# Side-chain substitutions in a minibinder against a flavodoxin-like protein

The target is a flavodoxin-like domain-containing protein from Carnobacteriaceae.

Target sequence: MKTLIAYASKHGCTEKCAKLLEEHLDGETERVNLRDQTEVDFSKYDTVVLGSPVYVGKILKEVDTFAKTNLNELEQKTIGLFICGMQEEHTLRNELEVNYTTELQDKAVIRECFGGAFDFSDMNFVEKMITKKVAKIDKDVSAIREDVIHSFAKTLNQQH

Starting binder: MDAEIDALLSDFDGEKAEGLKALIYLYRKEYGLDDAGTIDAAREVVKRAKESPNPFAALDPLQ

Folding the sequences together gives this model.
Amino acid sequence: MKTLIAYASKHGCTEKCAKLLEEHLDGETERVNLRDQTEVDFSKYDTVVLGSPVYVGKILKEVDTFAKTNLNELEQKTIGLFICGMQEEHTLRNELEVNYTTELQDKAVIRECFGGAFDFSDMNFVEKMITKKVAKIDKDVSAIREDVIHSFAKTLNQQH
Amino acid sequence: MDAEIDALLSDFDGEKAEGLKALIYLYRKEYGLDDAGTIDAAREVVKRAKESPNPFAALDPLQ
Repeated sequence: MKTLIAYASKHGCTEKCAKLLEEHLDGETERVNLRDQTEVDFSKYDTVVLGSPVYVGKILKEVDTFAKTNLNELEQKTIGLFICGMQEEHTLRNELEVNYTTELQDKAVIRECFGGAFDFSDMNFVEKMITKKVAKIDKDVSAIREDVIHSFAKTLNQQH
Repeated sequence: MDAEIDALLSDFDGEKAEGLKALIYLYRKEYGLDDAGTIDAAREVVKRAKESPNPFAALDPLQ
């Protein structure tokens, strides 16, 4: 199994989730941050995972554009979909269902919410002050759901 | 537009209102929103900040 994890990460949470997922996947795995690289050689992979944080109900534009532009290639692959966020479970489930194309939703063998985190080392001064003023936190917080990531990987590993 | 956003934030204490306002303008910049889109985002941010027991519910753009 050769897996591409194509994700977008602005503040590091989705990247951390992608790294944890990679640790549990069988075979060769490559991570691509779509904010840095927009072109992919799909011939190298049989499995593609798409991942993004959700910003006020929407996945990042880099992932959305990648999914739409490359739909024909992606429909030929084993697909996993994930989002990251710290919303209530029912809100995250709804956001998962309304993001990514309908074709990918129908194709995906697994779709999950991996939780969220705040990593202050990835924030500028203004972003840190916003976080402190809104949530009154001054240190890193992690609510990443590692059990969900492990189960997601197990499902993909069972595909052939 | 700024005055409309301030009105939406009027129920929050001054420090939290300042933080939420700054967050709304970061979202405007990230998605290239016009004034109408920014006000729509502001309504959603305010809704999440008021209705969710999760203190992180409004902070999506910083995750």

All structures and outcomes here were computed, and none rests on a binding measurement.

## 1. Gln63→Ile

The binder's last residue, Gln63, lay against target Gly85, Met86 and Phe118 and hydrogen-bonded to the Met86 backbone. By the model, the mutant was more likely to bind, and it became the incumbent, the best design so far. Isoleucine gave up that bond but kept the packing and reached target Cys13. A hydrophobic side chain probably suited these largely nonpolar surroundings better than an amide.

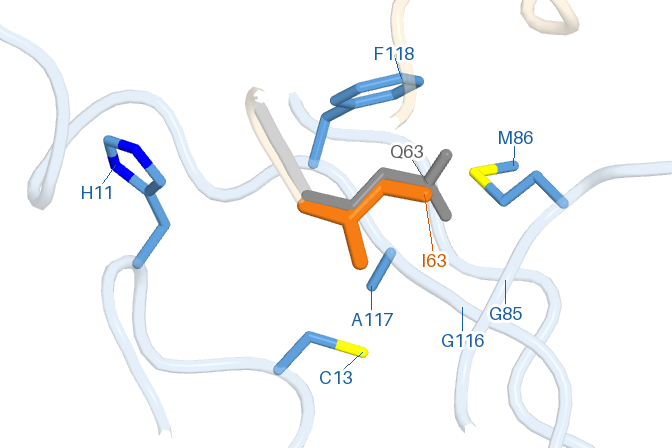
Gln63→Ile near target Cys13, Met86 and Phe118, with the old side chain gray, the new one orange and target residues blue. Here and below, any dashes link polar atoms that lie close in one sampled model; some don't hold up in repeat predictions, and the text doesn't count them.

## 2. Leu23→Thr + Arg48→Met + Asp60→Tyr

Leu23 in helix 2 touched target Ile130, and Arg48 in helix 3 formed a salt bridge with target Glu95. Loop residue Asp60 contacted target Tyr55 and the Val56 backbone. The model rated this mutant far less likely to bind and could not place it reliably. Lost packing, lost charge pairing or a crowding tyrosine could each have contributed.

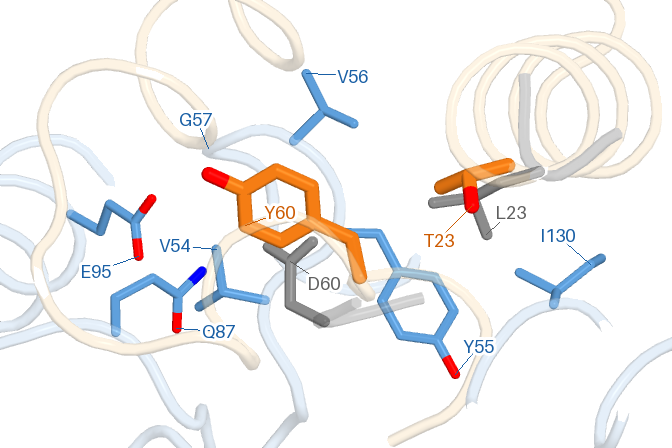
Asp60→Tyr and Leu23→Thr with target Tyr55, Val56, Gln87 and Ile130.

## 3. Tyr31→Met + Pro61→Ile + Leu62→Phe

Tyr31 in helix 2 and Pro61 in the terminal loop both rested on target Tyr55, while Leu62 met target Phe118, Glu127 and Ile130. Binding became more likely in the model, so all three substitutions were kept. Met31 added target Val56, Ile61 gained a backbone hydrogen bond to Tyr55, and Phe62 extended to target Met123. Unlike proline, isoleucine has a backbone NH to donate, and phenylalanine covers more surface than leucine. Either may have helped.

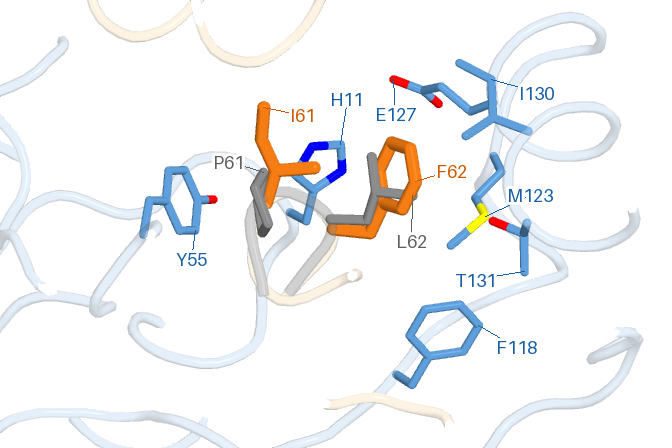
Leu62→Phe and Pro61→Ile with target Tyr55, Phe118 and Met123.

## 4. Asp40→Glu

Asp40, in helix 3, had no lasting contact with the target. The mutant was about as likely to bind, by the model, and the incumbent stayed. Glutamate made no steady contact either, so lengthening the side chain at constant charge apparently mattered little.

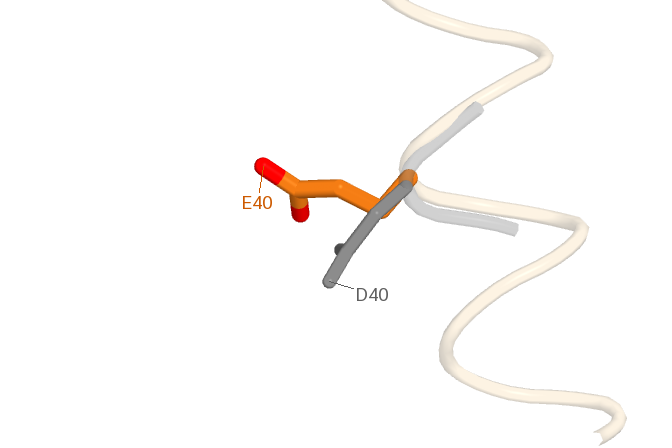
Asp40→Glu, with no target residue near enough to draw.

## 5. Leu20→Asn + Pro53→Gly + Phe56→Ile

Leu20 in helix 2 leaned on target Val134. In the loop, Pro53 grazed target Glu88, and Phe56 sat among target Met86, Phe118, Ile137 and Val141. The model judged the mutant less likely to bind. Ile56 retained those four partners, but Asn20 nearly lost Val134, and the loop's hydrogen bonds to target Gln87 and Glu88 disappeared. Poorer hydrophobic coverage and a loop loosened by glycine were both plausible causes.

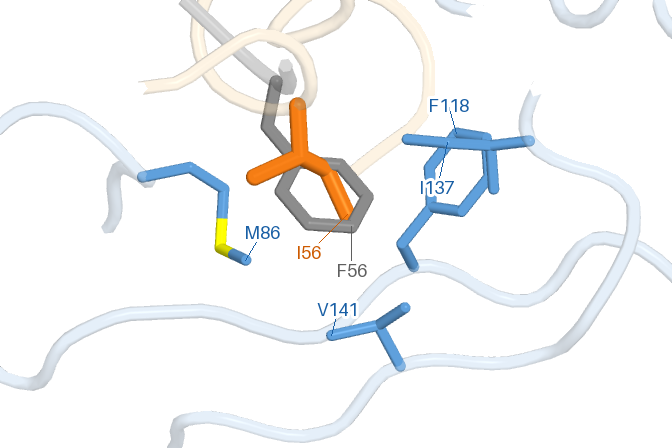
Phe56→Ile among target Met86, Phe118, Ile137 and Val141.

## 6. Lys16→Tyr + Tyr27→Phe

Both positions lay in helix 2, with Lys16 against target Val134 and Tyr27 against target Val56. This pair left the binder far less likely to bind, according to the model. Both contacts survived, and Phe27 added target Tyr55, although binder Met31 slipped off Val56. These small changes did not explain so large a drop.

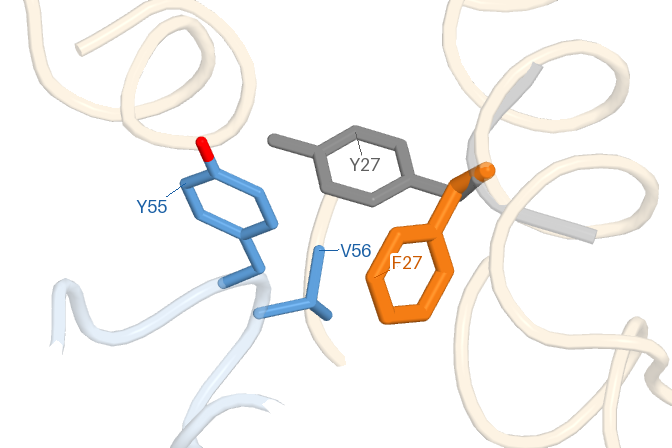
Tyr27→Phe beside target Tyr55 and Val56.

## 7. Glu15→Asp + Gly19→Ala + Met31→Gln

Along helix 2, Glu15 touched target Lys133, Gly19 skimmed target Ile130, Lys133 and Val134, and Met31 covered target Tyr55 and Val56. The modelled likelihood of binding fell. Ala19 pressed on Lys133, Asp15 scarcely reached it, and binder Glu18 lost its salt bridge to it. Gln31 traded packing for a hydrogen bond to the Tyr55 backbone. That trade, or the disturbance around Lys133, may have been costly.

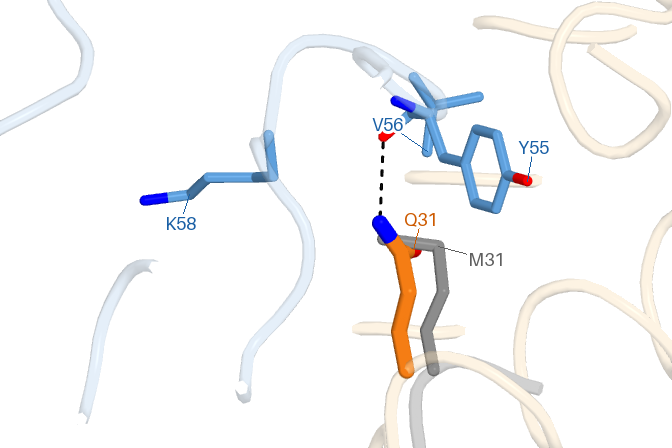
Met31→Gln near target Tyr55, Val56 and Lys58.

## 8. Ile61→Arg + Phe62→His

Ile61 packed against target Tyr55 and made backbone hydrogen bonds to it and to target His11. Phe62 lay on target Phe118, Met123, Glu127 and Ile130. By the model, the mutant was much less likely to bind. Arg61 gained a salt bridge to Glu127 but lost the His11 bond. His62 hydrogen-bonded to target Thr131 and the Glu127 backbone but left Ile130. Polar groups must shed water to enter an interface, and the new bonds probably failed to repay that cost.

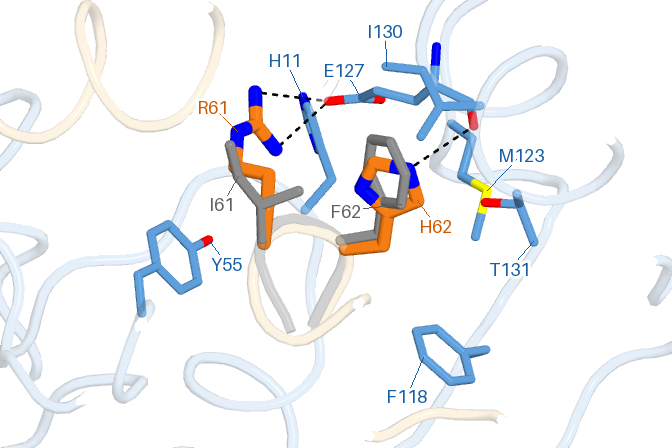
Phe62→His and Ile61→Arg with target His11, Tyr55, Phe118, Glu127 and Thr131.

## 9. Lys16→Arg + Leu23→Pro + Ala57→Lys

Lys16 and Leu23 held helix 2 against target Val134 and Ile130, and the backbone of loop residue Ala57 hydrogen-bonded to target Gln87. The model found binding far less likely and gave no dependable arrangement of the complex. Proline within a helix breaks backbone hydrogen bonding, which made Pro23 a natural suspect, though it was not tested alone.

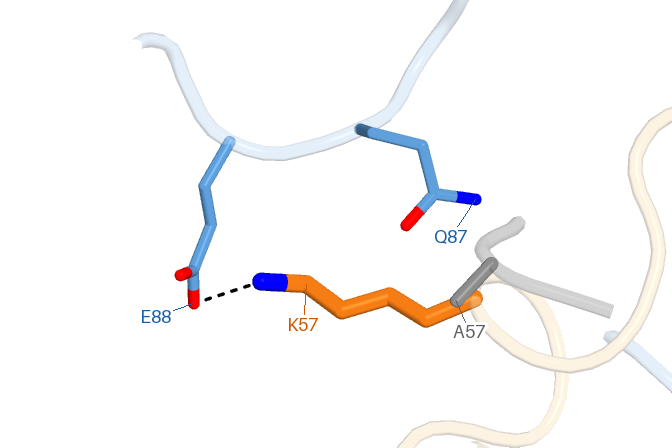
Ala57→Lys near target Gln87 and Glu88.

## 10. Glu44→Arg + Val45→Ile

In helix 3, Glu44 rested on target Val56, while Val45 only brushed it. The mutant was more likely to bind in the model and replaced the incumbent. Both new residues packed against Val56, and binder Arg48 regained target Gln87, although Met31 lost its contacts. Isoleucine's extra carbon may have closed a gap. Arg44 formed no salt bridge, so any benefit from its charge was unclear.

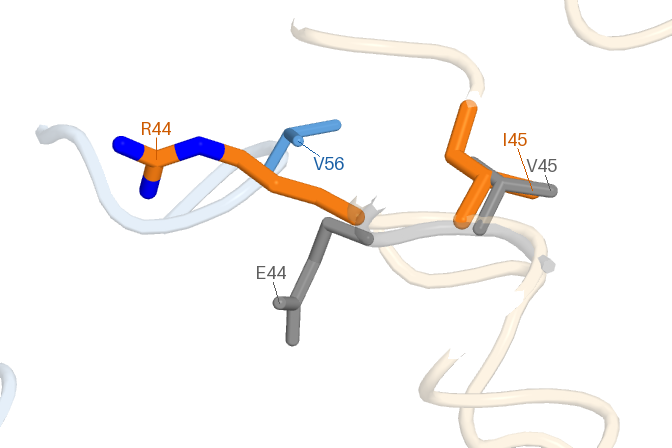
Glu44→Arg and Val45→Ile beside target Val56.

## 11. Met31→Arg + Phe62→Leu + Ile63→Gln

Met31 now had no steady partner. Phe62 still covered the patch around target Phe118 and Met123, and Ile63 reached target Cys13. Together, the substitutions made the binder less likely to bind, by the model. Leu62 lost Met123 and target Ile130, Gln63 lost Cys13, and Arg31 came close to target Lys58. Thinner packing and repulsion between like charges could both have hurt.

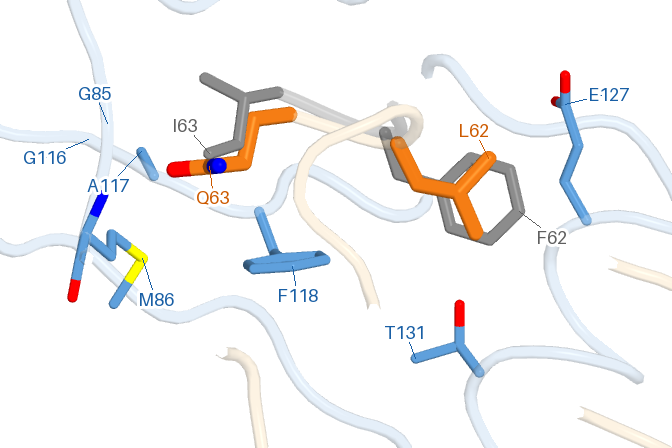
Ile63→Gln and Phe62→Leu with target Met86, Phe118 and Glu127.

## 12. Lys16→Gln + Gly19→Ala + Leu59→Phe

Lys16 touched target Val134, and Gly19 lay just off the same target helix. Loop residue Leu59 fitted against target Phe118, Thr131 and Val134. The predicted chance of binding dropped sharply. Gln16 hardly met Val134, Ala19 contacted target Lys133, and Phe59 exchanged Thr131 for target Ala135. Added bulk at 19 or 59 may have disturbed a close fit, since binder Arg48 and Ser52 also lost contacts farther away.

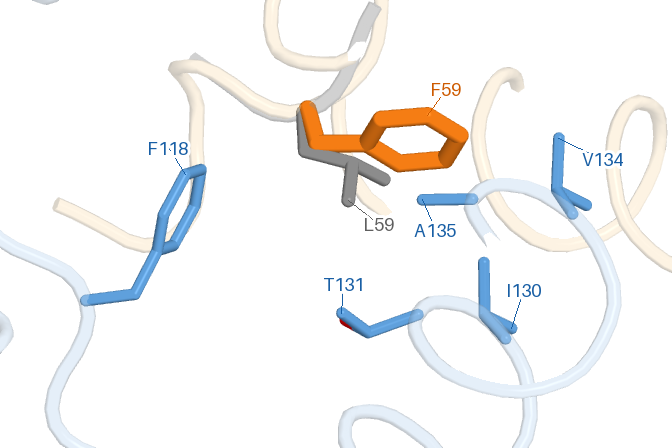
Leu59→Phe near target Phe118, Thr131, Val134 and Ala135.

## 13. Gly14→Pro + Ala41→Ile + Ala49→Leu

Gly14 in helix 2 and Ala49 in helix 3 had no steady target contacts, and Ala41 only just reached target Val56. The model scored this mutant as more likely to bind, making it the incumbent. Ile41 packed against Val56, whereas Pro14 and Leu49 still had no partner. Elsewhere, binder Glu30 gained a salt bridge to target Arg35. Fuller enclosure of Val56 was a plausible reason, but effects on the binder's own fold could not be excluded.

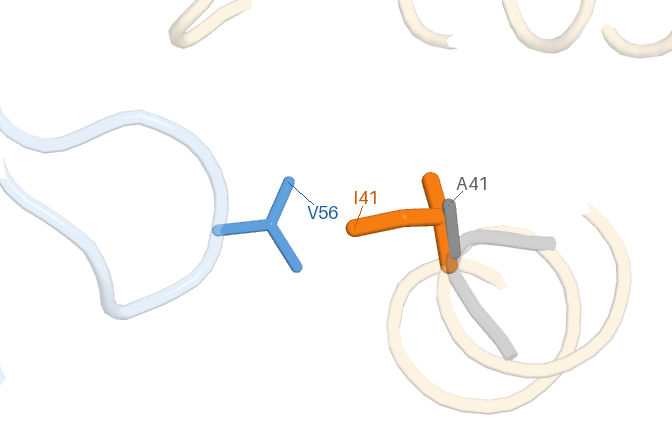
Ala41→Ile beside target Val56.

## 14. Arg48→Val

Arg48 stretched from helix 3 along target Gln87 to a salt bridge with target Glu95. With valine there, the binder was less likely to bind in the model. The short, neutral side chain only grazed Gln87 and could not pair with Glu95. This single substitution showed that the position mattered, probably through both reach and charge.

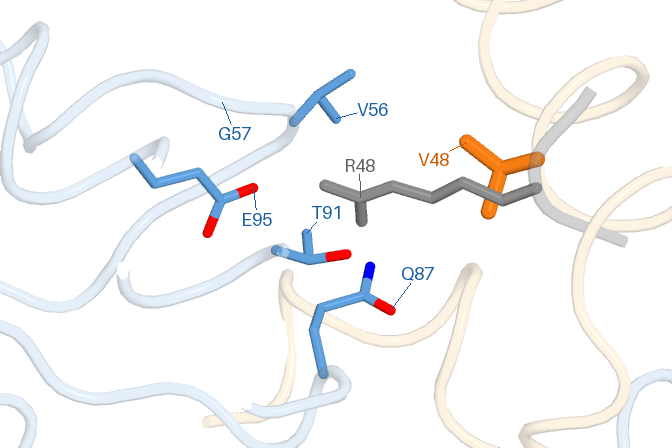
Arg48→Val with target Gln87, Thr91 and Glu95.

## 15. Glu15→Asp + Phe62→Leu + Ile63→Gln

Glu15 lay against target Lys133, Phe62 against target Phe118, Met123 and Glu127, and Ile63 against target Cys13 and Met86. Binding was less likely than for the incumbent, by the model. Asp15 formed a salt bridge with Lys133, and Gln63 hydrogen-bonded to the backbone of target Ala117, but the Met123 and Cys13 contacts vanished. As in mutant 11, nonpolar packing at the binder's end seemed hard to replace.

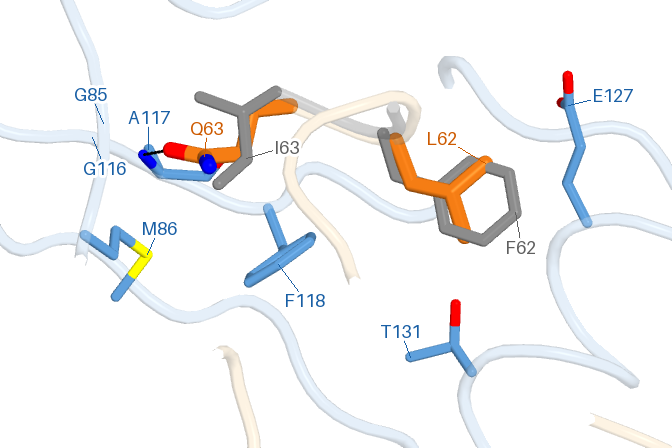
Ile63→Gln and Phe62→Leu near target Met86, Ala117 and Phe118.

## 16. Ile61→Pro + Phe62→Leu + Ile63→Gln

These substitutions restored the starting tail, replacing the residues that touched target Tyr55, Met123 and Cys13, respectively. The model considered the mutant far less likely to bind. Met123 and Cys13 were lost again, and Pro61 lacked the backbone hydrogen bond to Tyr55. The steeper fall than in mutant 15 suggested a role for that bond, though the two mutants also differed at position 15.

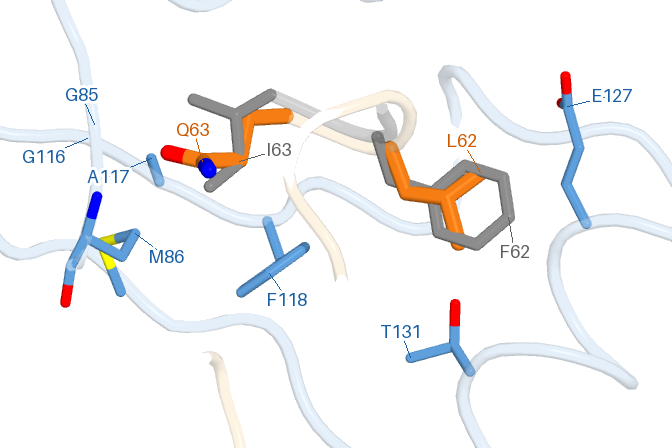
Ile63→Gln and Phe62→Leu with target Gly85, Met86, Phe118 and Thr131.

## 17. Glu18→Ser + Glu30→Lys

Both helix 2 glutamates made salt bridges, Glu18 with target Lys133 and Glu30 with target Lys10 and Arg35. Replacing them made binding much less likely in the model. Ser18 scarcely reached Lys133, and Lys30 turned to target His11 and Glu127. Its new hydrogen bond and salt bridge apparently could not make up for leaving the target's basic residues unpaired.

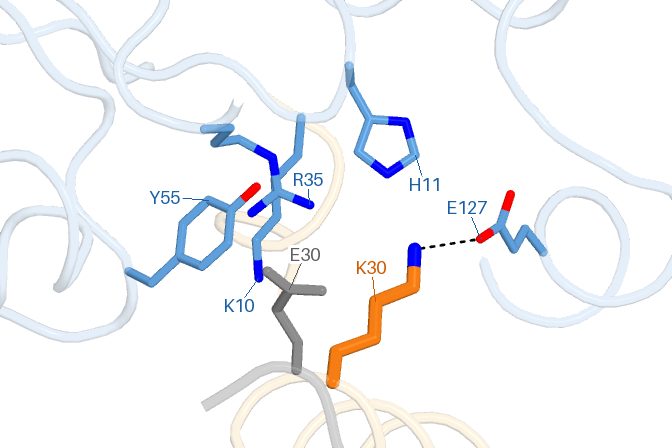
Glu30→Lys among target Lys10, His11, Arg35 and Glu127.

## 18. Phe56→Val + Leu59→Ala + Ile61→Ala

In the terminal loop, Phe56 contacted target Met86, Phe118, Ile137 and Val141, Leu59 touched Phe118, and Ile61 rested on target Tyr55. This mutant was far less likely to bind, the model indicated. Val56 of the binder fell short of Ile137 and Val141. Ala59 still met Phe118, while Ala61 kept its backbone bonds but lost its packing. Shrinking three side chains probably left the hydrophobic surface poorly covered.

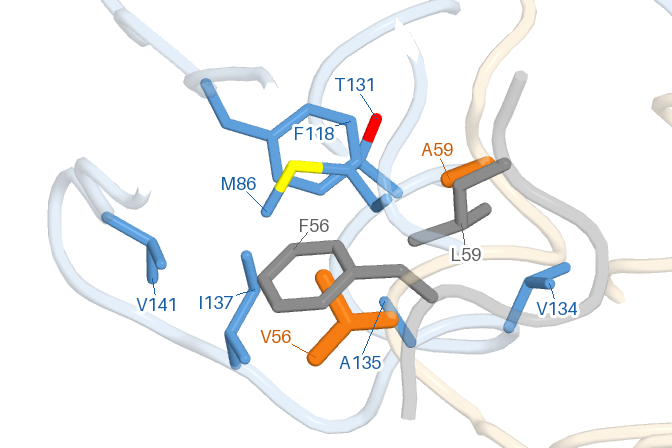
Phe56→Val and Leu59→Ala with target Met86, Phe118, Ile137 and Val141.

## 19. Arg44→Tyr + Arg48→Thr + Phe56→Tyr

Arg44 lay on target Val56, Arg48 paired with target Glu95, and Phe56 occupied the site around target Met86 and Phe118. The model's likelihood of binding went down. Both tyrosines preserved the old packing partners, although Tyr56 lost a backbone hydrogen bond to target Gln87. Thr48 gave up the salt bridge, which, judging by mutant 14, might alone have explained the decline.

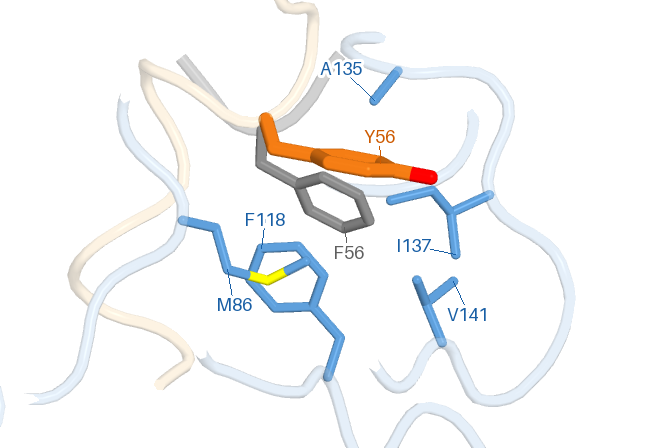
Phe56→Tyr among target Met86, Phe118, Ile137 and Val141.

## The best design

Mutant 13 was the best overall, carrying forward the substitutions of mutants 1, 3 and 10 along with its own. By the model, it was far more likely to bind than the starting design, and its interface was predicted with confidence.

Final binder: MDAEIDALLSDFDPEKAEGLKALIYLYRKEMGLDDAGTIDIARRIVKRLKESPNPFAALDIFI

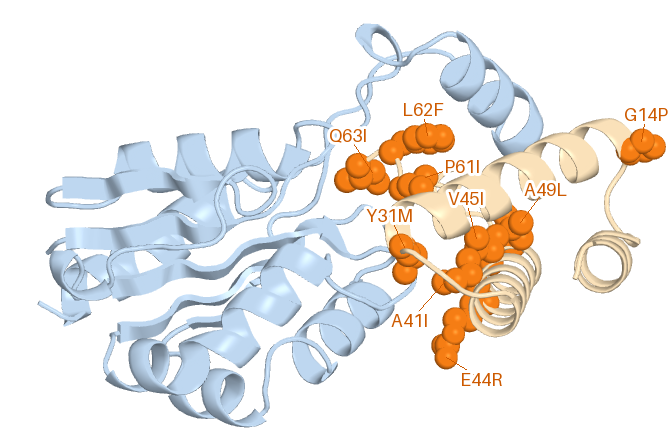
The final complex, with the target pale blue, the binder pale orange and side chains that differ from the start as orange spheres.

## What this target wants

The predictions favored large hydrophobic side chains in the binder's terminal loop: Phe56 against target Met86, Phe118, Ile137 and Val141, Ile61 on Tyr55, Phe62 on Phe118 and Met123, and Ile63 beside Cys13. They also favored surrounding target Val56 with binder Ile41, Arg44 and Ile45, while leucines 20, 23 and 26 covered target Ile130 and Val134.

Charges did best when matched, with binder Arg48 facing target Glu95, Glu18 facing Lys133, and Glu30 facing Lys10 and Arg35. Only Ile63 and Arg48 were supported by single substitutions, so the other preferences were inferred from combinations and contacts.

The predictions argued against small or polar residues at the loop's hydrophobic positions, removal of those matched charges, and proline within helix 2 at position 23. Every mutant that replaced Lys16 or Gly19 also fared worse, though neither was changed alone. A new hydrogen bond or salt bridge was no guarantee of progress when it came at the expense of packing.